# Design review: a minibinder against a GST C-terminal domain-containing protein

The target is a GST C-terminal domain-containing protein from Gammaproteobacteria.

Target sequence: MYKAGFATSQDAYDEAVNGVFASLERLEQILGQHRYLTGDRLTEADLRLWTTLIRFDPVYVTHFKCDQRRISDYLNLYGFLRDIYQMPGIAETVDMAHIRNHYYRSHATINPHGIISIGPAQDLDEPHGRDVRFG

Starting binder sequence: QSSSYVKEIRRYERRSEDGSEMLVVVVDDDGNGNVIVIVYLYDDDGDVNEIYLRMTEERAEEFVSNIFSN

Predicted complex (target, then binder):
Amino acid sequence: MYKAGFATSQDAYDEAVNGVFASLERLEQILGQHRYLTGDRLTEADLRLWTTLIRFDPVYVTHFKCDQRRISDYLNLYGFLRDIYQMPGIAETVDMAHIRNHYYRSHATINPHGIISIGPAQDLDEPHGRDVRFG
Amino acid sequence: QSSSYVKEIRRYERRSEDGSEMLVVVVDDDGNGNVIVIVYLYDDDGDVNEIYLRMTEERAEEFVSNIFSN
Repeated sequence: MYKAGFATSQDAYDEAVNGVFASLERLEQILGQHRYLTGDRLTEADLRLWTTLIRFDPVYVTHFKCDQRRISDYLNLYGFLRDIYQMPGIAETVDMAHIRNHYYRSHATINPHGIISIGPAQDLDEPHGRDVRFG
Repeated sequence: QSSSYVKEIRRYERRSEDGSEMLVVVVDDDGNGNVIVIVYLYDDDGDVNEIYLRMTEERAEEFVSNIFSN
């Protein structure tokens, strides 16, 4: 995402953004087979992916031009995002207004006027069903 | 042992093989009979992400074991 947003040539952008979506397609397939990246147990890898996914549609799509697809368009990635979001305590760690202010106003070369986009309509509390599907 | 007023705080950490990333997990009693687990995810560009989970002590032991497995 970062390399796509800060690219200064079309070739650099194309390489970065294609890499992002190739990775998301692989992760979508994995999360279609298992509740978590390594199987039925939550690991560090899942939490690192989750920090990317929580920011993807609200920030990375617009600010870094990672716009080929939204996470909400992926069945398994969007379910995984909501699965972890709904774990007790997790939602309290998300201050979306702060996250969006930070990204949109910290990169003057990308967003020199500090404009914050409207952002996606997401309902992260929508039932995901992954506890039943893989349980 | 006199533990009626003392929080139990436990800290676990692991660095990636090349030293560019770090995982820190802190287990802290929330004062209500539940445990707060704080996960600090340090990435290779110097950013840190904090994640808070609430769970029982039994679940916290399982979580720590799982989060540090590869």

All structures and binding outcomes here are computational estimates, and none has been measured.

Candidate 1. Where E21I, N49L and F63R are made in the starting binder, predicted affinity drops sharply. In the parent, Glu21 rests against the target's Arg48, Asn49 touches target Thr51 and hydrogen-bonds to Arg55, and Phe63 lies on target Leu42. The candidate cannot be docked reliably. Plausibly the chemistry is mismatched throughout, with hydrocarbon facing arginines and a charge facing a leucine. The starting design remains the parent.

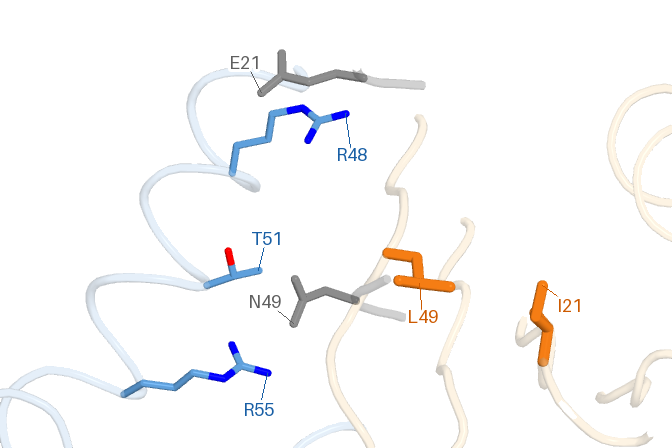
N49L and E21I near target Arg48, Thr51 and Arg55, with old side chains gray, new ones orange and target residues blue. Only one of the repeated predictions is pictured each time, with dashes for its possible hydrogen bonds; the text goes by what most predictions agree on, which may be fewer bonds.

Candidate 2. Taken together, Y52R and I67L appear to favor binding in the prediction. On the binder's fourth strand, Tyr52 makes a backbone hydrogen bond with target Ile90 and leans on Thr93, whereas Arg52 only grazes that region. In the binder's helix, Leu67 keeps the contacts of Ile67 with target Thr43, Glu44 and Leu47, without its backbone bond to Glu44. These thinner contacts do not explain the gain. Both substitutions pass into the new parent.

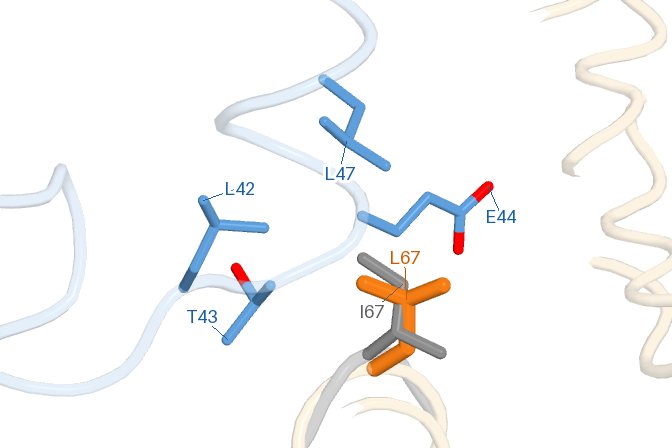
I67L beside target Leu42, Thr43, Glu44 and Leu47.

Candidate 3. With L41M and R54Y in place, the target is predicted to be engaged far worse than by the parent. Met41, on the binder's third strand, meets target Leu47 and Arg48 just as Leu41 does. Tyr54 preserves the backbone bond to target Pro88 but trades Arg54's salt bridge with Glu92 for a hydrogen bond. The lost charge pair or methionine's greater flexibility could contribute, though such modest changes hardly account for the size of the drop. Neither substitution is kept.

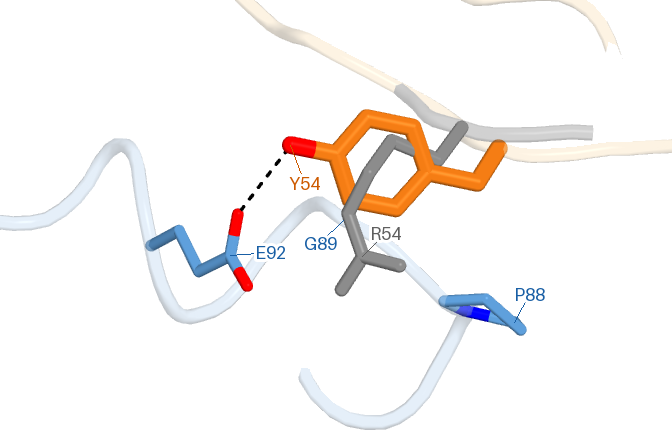
R54Y beside target Pro88, Gly89 and Glu92.

Candidate 4. Predicted binding with L41E and Y42D worsens greatly. The parent's Leu41 sits against target Leu47 and Arg48, and Tyr42 bonds to Arg48 through its backbone. The candidate has no dependable placement on the target. Acids might seem suited to a nearby arginine, but Glu41 would also bring charge against Leu47, and burying a carboxylate is costly. The parent stands.

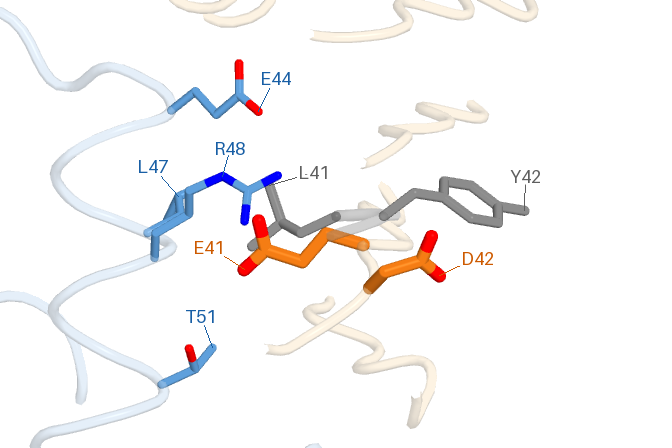
L41E and Y42D near target Glu44, Leu47, Arg48 and Thr51.

Candidate 5. For this binder, E50L with L53N is expected to hinder binding severely. Glu50 of the parent only brushes target Thr93, while Leu53 nestles against target Met87 and Ile90. The candidate's binding mode is uncertain. L53N is the likelier cause, since it offers a polar amide to a nonpolar patch, but the pair is not separated. Both are dropped.

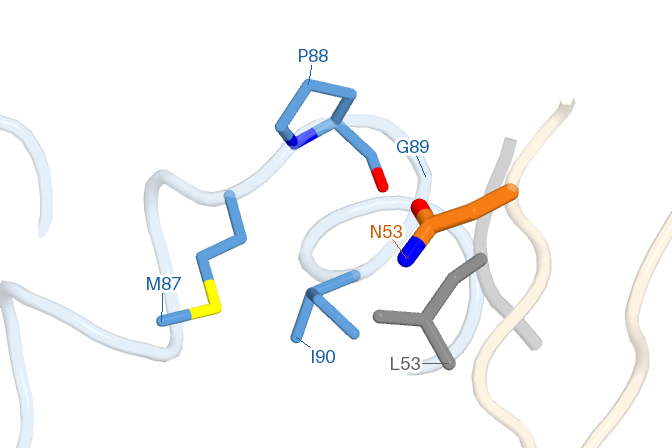
L53N beside target Met87, Pro88, Gly89 and Ile90.

Candidate 6. Where N49W and S69E are made, modelled affinity is preserved. Trp49 lies against target Thr51 and Arg55, giving up Asn49's hydrogen bond to the arginine. In the binder's helix, Ser69 has no lasting target contact, while Glu69 forms a salt bridge with target Arg41. Position 49 seems to have room for a large ring, although the new bridge could be masking a cost. The parent is unchanged.

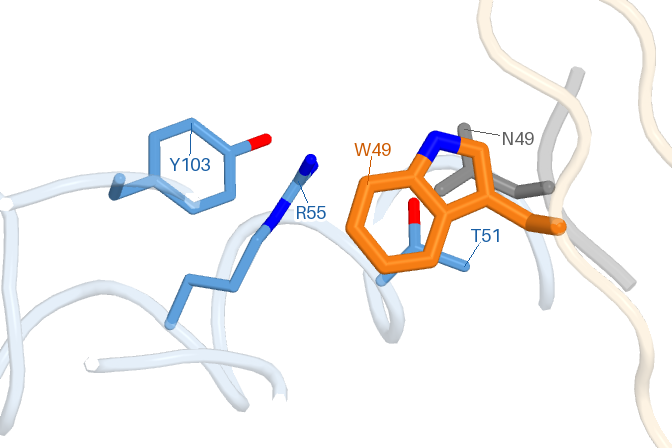
N49W near target Thr51, Arg55 and Tyr103.

Candidate 7. As a pair, L41Y and N49L appear to disfavor binding strongly in the model. They replace the leucine that meets target Leu47 and Arg48 and the asparagine that bonds to target Arg55, and no convincing complex emerges. Tyrosine may be too bulky at 41. N49L recurs from candidate 1, but losing its hydrogen bond is an incomplete explanation, because the Trp49 candidate tolerates that loss. Neither is carried forward.

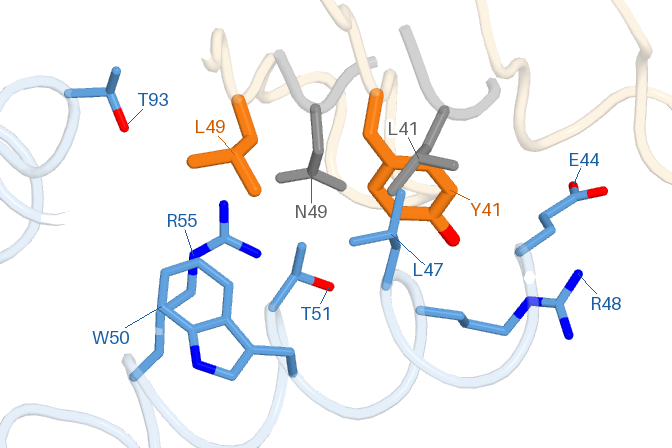
L41Y and N49L near target Leu47, Arg48, Thr51 and Arg55.

Candidate 8. With E21D and N49Q in place, the binder is predicted to engage the target less well than the parent does. Asp21, like Glu21 in this parent, makes only glancing contact with target Arg48. Gln49 repeats Asn49's contact with target Thr51 and its hydrogen bond to Arg55. Each substitution changes side-chain length by one carbon, and the contacts offer no reason for the decline. The parent is retained.

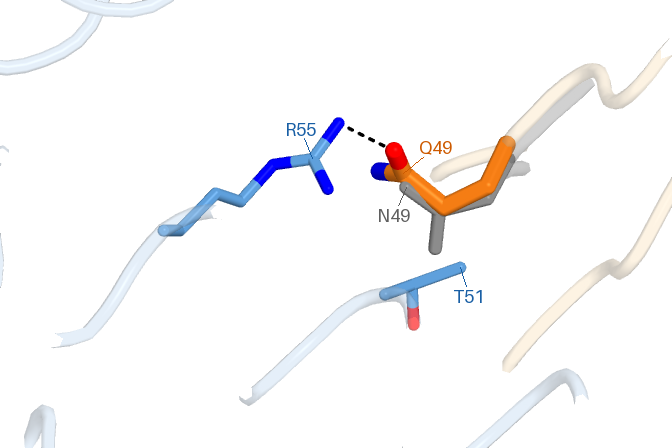
N49Q beside target Thr51 and Arg55.

Candidate 9. Computed binding with M22D and L23V worsens. On the binder's second strand, Asp22 keeps Met22's backbone bond to target Arg48 and adds a salt bridge to it, but also comes close to the negatively charged target Glu44. Val23 touches Glu44 as Leu23 does, and binder Ile51 picks up target Thr51. Repulsion from Glu44 may outweigh the new bridge, or the shorter valine may fit less well. Both are discarded.

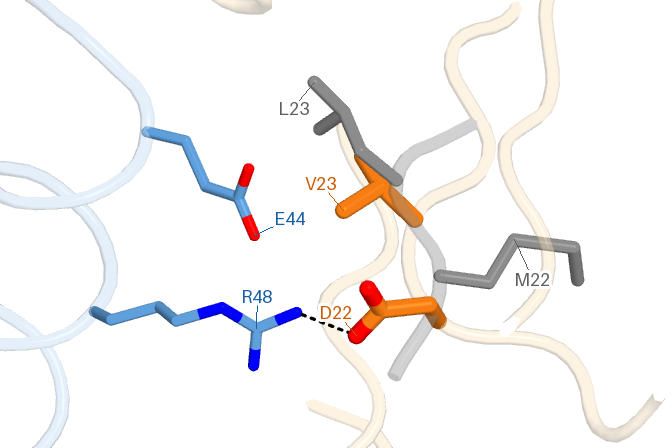
M22D and L23V near target Glu44 and Arg48.

Candidate 10. For this binder, N49D with L53F is predicted to help binding. Asp49 stays against target Thr51 and turns the hydrogen bond with Arg55 into a salt bridge. Phe53 retains Leu53's contacts with target Met87 and Ile90 and reaches Leu42 and Leu47 as well. Better charge pairing and fuller coverage of the hydrophobic patch are both reasonable explanations, and their shares are unknown. This candidate becomes the parent.

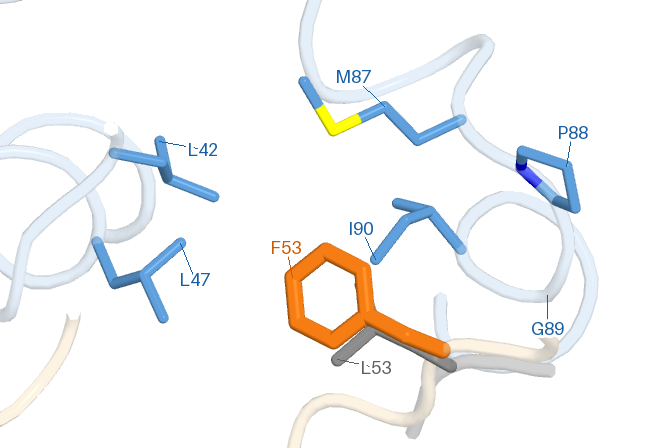
L53F among target Leu42, Leu47, Met87 and Ile90.

Candidate 11. Where R14K, M22F and I51L are made, predicted affinity is about the same. Lys14, on the binder's first strand, maintains Arg14's salt bridge with target Glu44. Phe22 keeps the bond to target Arg48, which uses the binder's backbone and so needs no particular side chain. Leu51 touches target Leu47 and Trp50, as Ile51 does, and adds Thr51. Conserving these interactions probably explains the steady result. The parent stays.

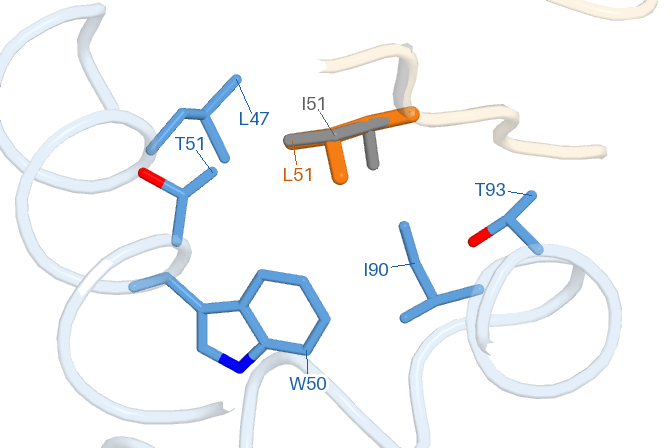
I51L near target Leu47, Trp50, Thr51 and Ile90.

Candidate 12. In combination, L41Q, I51K and F53I appear to weigh heavily against predicted binding. The parent's Leu41, Ile51 and Phe53 all converge on target Leu47, and the candidate finds no trustworthy position on the target. An amide, a charge and a smaller side chain would together strip away much of the nonpolar cover over that leucine, which is the probable cause. None is kept.

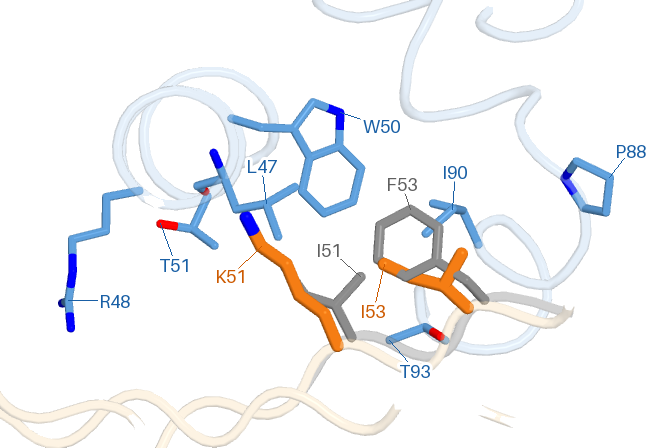
F53I and I51K, laid onto the parent's pose, near target Leu47, Trp50 and Ile90.

Candidate 13. With R52K and F53Y in place, modelled engagement of the target is much poorer than the parent's. In this parent, Arg52 makes backbone hydrogen bonds to target Ile90 and Thr93, and Phe53 occupies the hydrophobic patch. The candidate's docking is unresolved. Tyrosine's hydroxyl may lack a partner among those nonpolar side chains, though lysine could also be responsible despite conserving the charge. The parent holds its place.

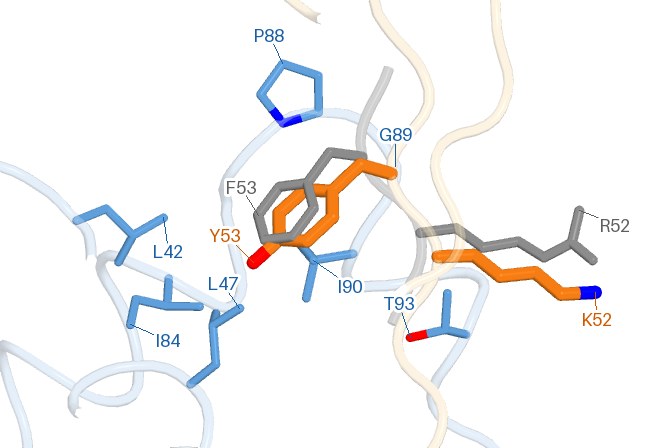
F53Y and R52K near target Leu42, Leu47, Ile90 and Thr93.

Candidate 14. Predicted binding with S16R, E17A and I51L improves. Ser16 has no stable target contact, but Arg16 joins binder Arg14 in pairing with target Glu44. Loop position 17 stays clear of the target. Leu51 keeps target Trp50 and exchanges Leu47 for Ile90. Nearby, the backbone bond to target Arg48 moves from binder Met22 to Glu21, and Met22 replaces Leu23 against Glu44. Binder Arg52 now rests on target Thr93 instead of bonding to it. Since I51L brings no evident gain in candidate 11, the added salt bridge is the likeliest contributor, though it is not isolated. All three enter the new parent.

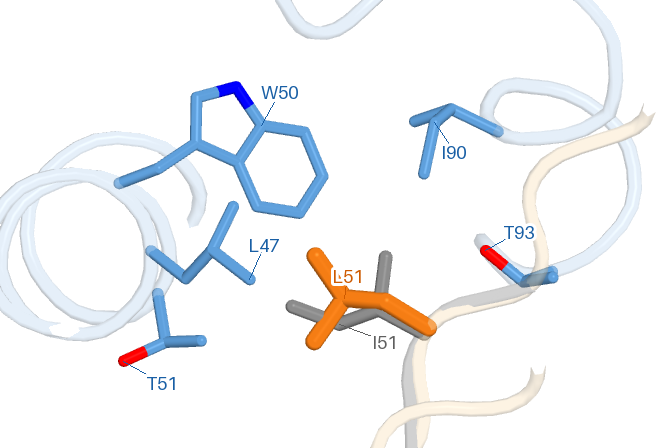
I51L near target Leu47, Trp50, Ile90 and Thr93.

Candidate 15. For this binder, R14E with E50Y hinders computed binding. Glu14 loses Arg14's salt bridge to target Glu44 and finds no steady replacement. Tyr50 settles against target Thr93, which Glu50 only skims, and binder Leu51 gains target Leu47. The charge reversal probably costs more than the extra packing returns, consistent with the tolerance of lysine at 14. Neither substitution is adopted.

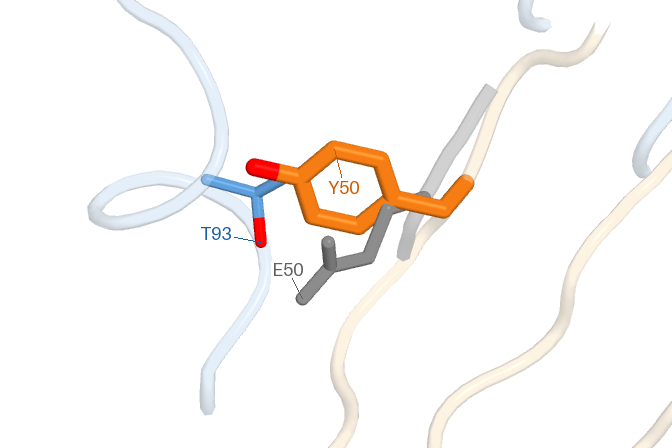
E50Y beside target Thr93.

Candidate 16. Where D43W and R54A are made, expected affinity holds level. Trp43 lies against target Arg48, which Asp43 scarcely reaches. Ala54 keeps the backbone bond and contact with target Pro88 but loses Gly89 and the Glu92 salt bridge, while binder Arg52 returns to a backbone bond with target Thr93. Either the Glu92 bridge matters little or tryptophan compensates, so its loss is a doubtful sole explanation for candidate 3. The parent is unchanged.

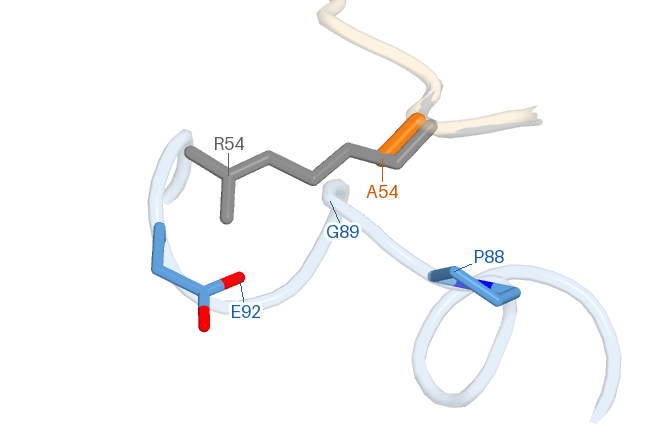
R54A beside target Pro88, Gly89 and Glu92.

Candidate 17. Together, E21D, L51I and R52K appear to disfavor binding by a wide margin in the prediction. Asp21 loses touch with target Arg48, whose backbone partner is again binder Met22. Ile51 exchanges target Ile90 for Leu47, and Lys52 stays on target Thr93 without the backbone bond to Ile90. Binder Arg16 also loses its bridge to target Glu44, Leu23 displaces Met22 there, and Phe53 lets go of target Leu42. Such scattered losses suggest that the whole binder shifts. The parent is retained.

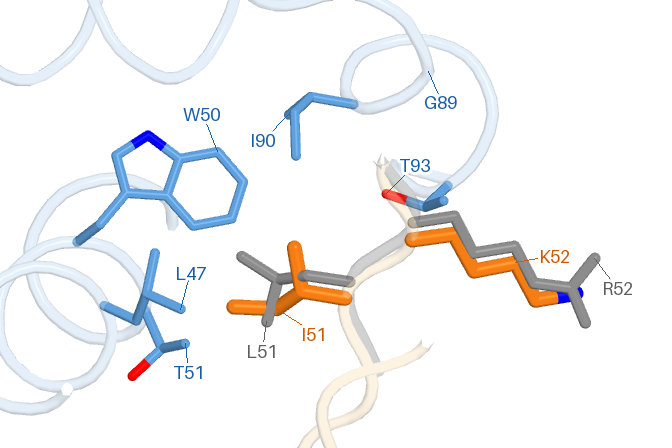
L51I and R52K near target Leu47, Trp50, Ile90 and Thr93.

The best design overall is candidate 14, which carries S16R, E17A, N49D, I51L, Y52R, L53F and I67L. It is predicted to bind far better than the starting design, and its interface is modelled with confidence.

Final binder sequence: QSSSYVKEIRRYERRRADGSEMLVVVVDDDGNGNVIVIVYLYDDDGDVDELRFRMTEERAEEFVSNLFSN

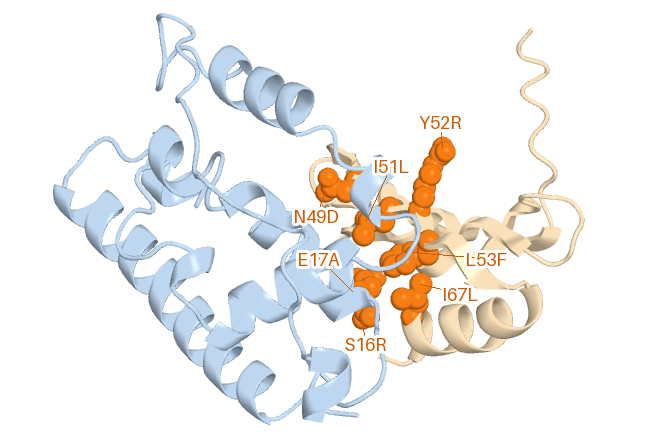
The final complex, with the target pale blue, the binder pale orange and side chains that differ from the start as orange spheres.

The predictions favor a hydrophobic center over target Leu42, Leu47, Trp50, Met87 and Ile90, supplied by binder Val39, Leu41, Leu51, Phe53, Phe63 and Leu67. Phenylalanine at 53 spans much of this patch, and either leucine or isoleucine can serve at 51. Every candidate that replaces Leu41 or puts a polar group at 51, 53 or 63 fares far worse in the model, though always alongside other substitutions.

Around that center, the predictions favor complementary charge: positive side chains at binder positions 14 and 16 for target Glu44, and aspartate at 49 for target Arg55. Backbone hydrogen bonds secure the edges, joining binder 52 and 54 to target Ile90 and Pro88, binder 21 and 42 to target Arg48, and binder 67 to target Glu44. The side chain at 54 appears more negotiable than its salt bridge suggests.

The predictions argue against acids near target Glu44, as at binder 14 and 22. They also suggest caution with N49L and with the seemingly conservative E21D and R52K, which appear only in candidates predicted to bind worse, although none is tested alone.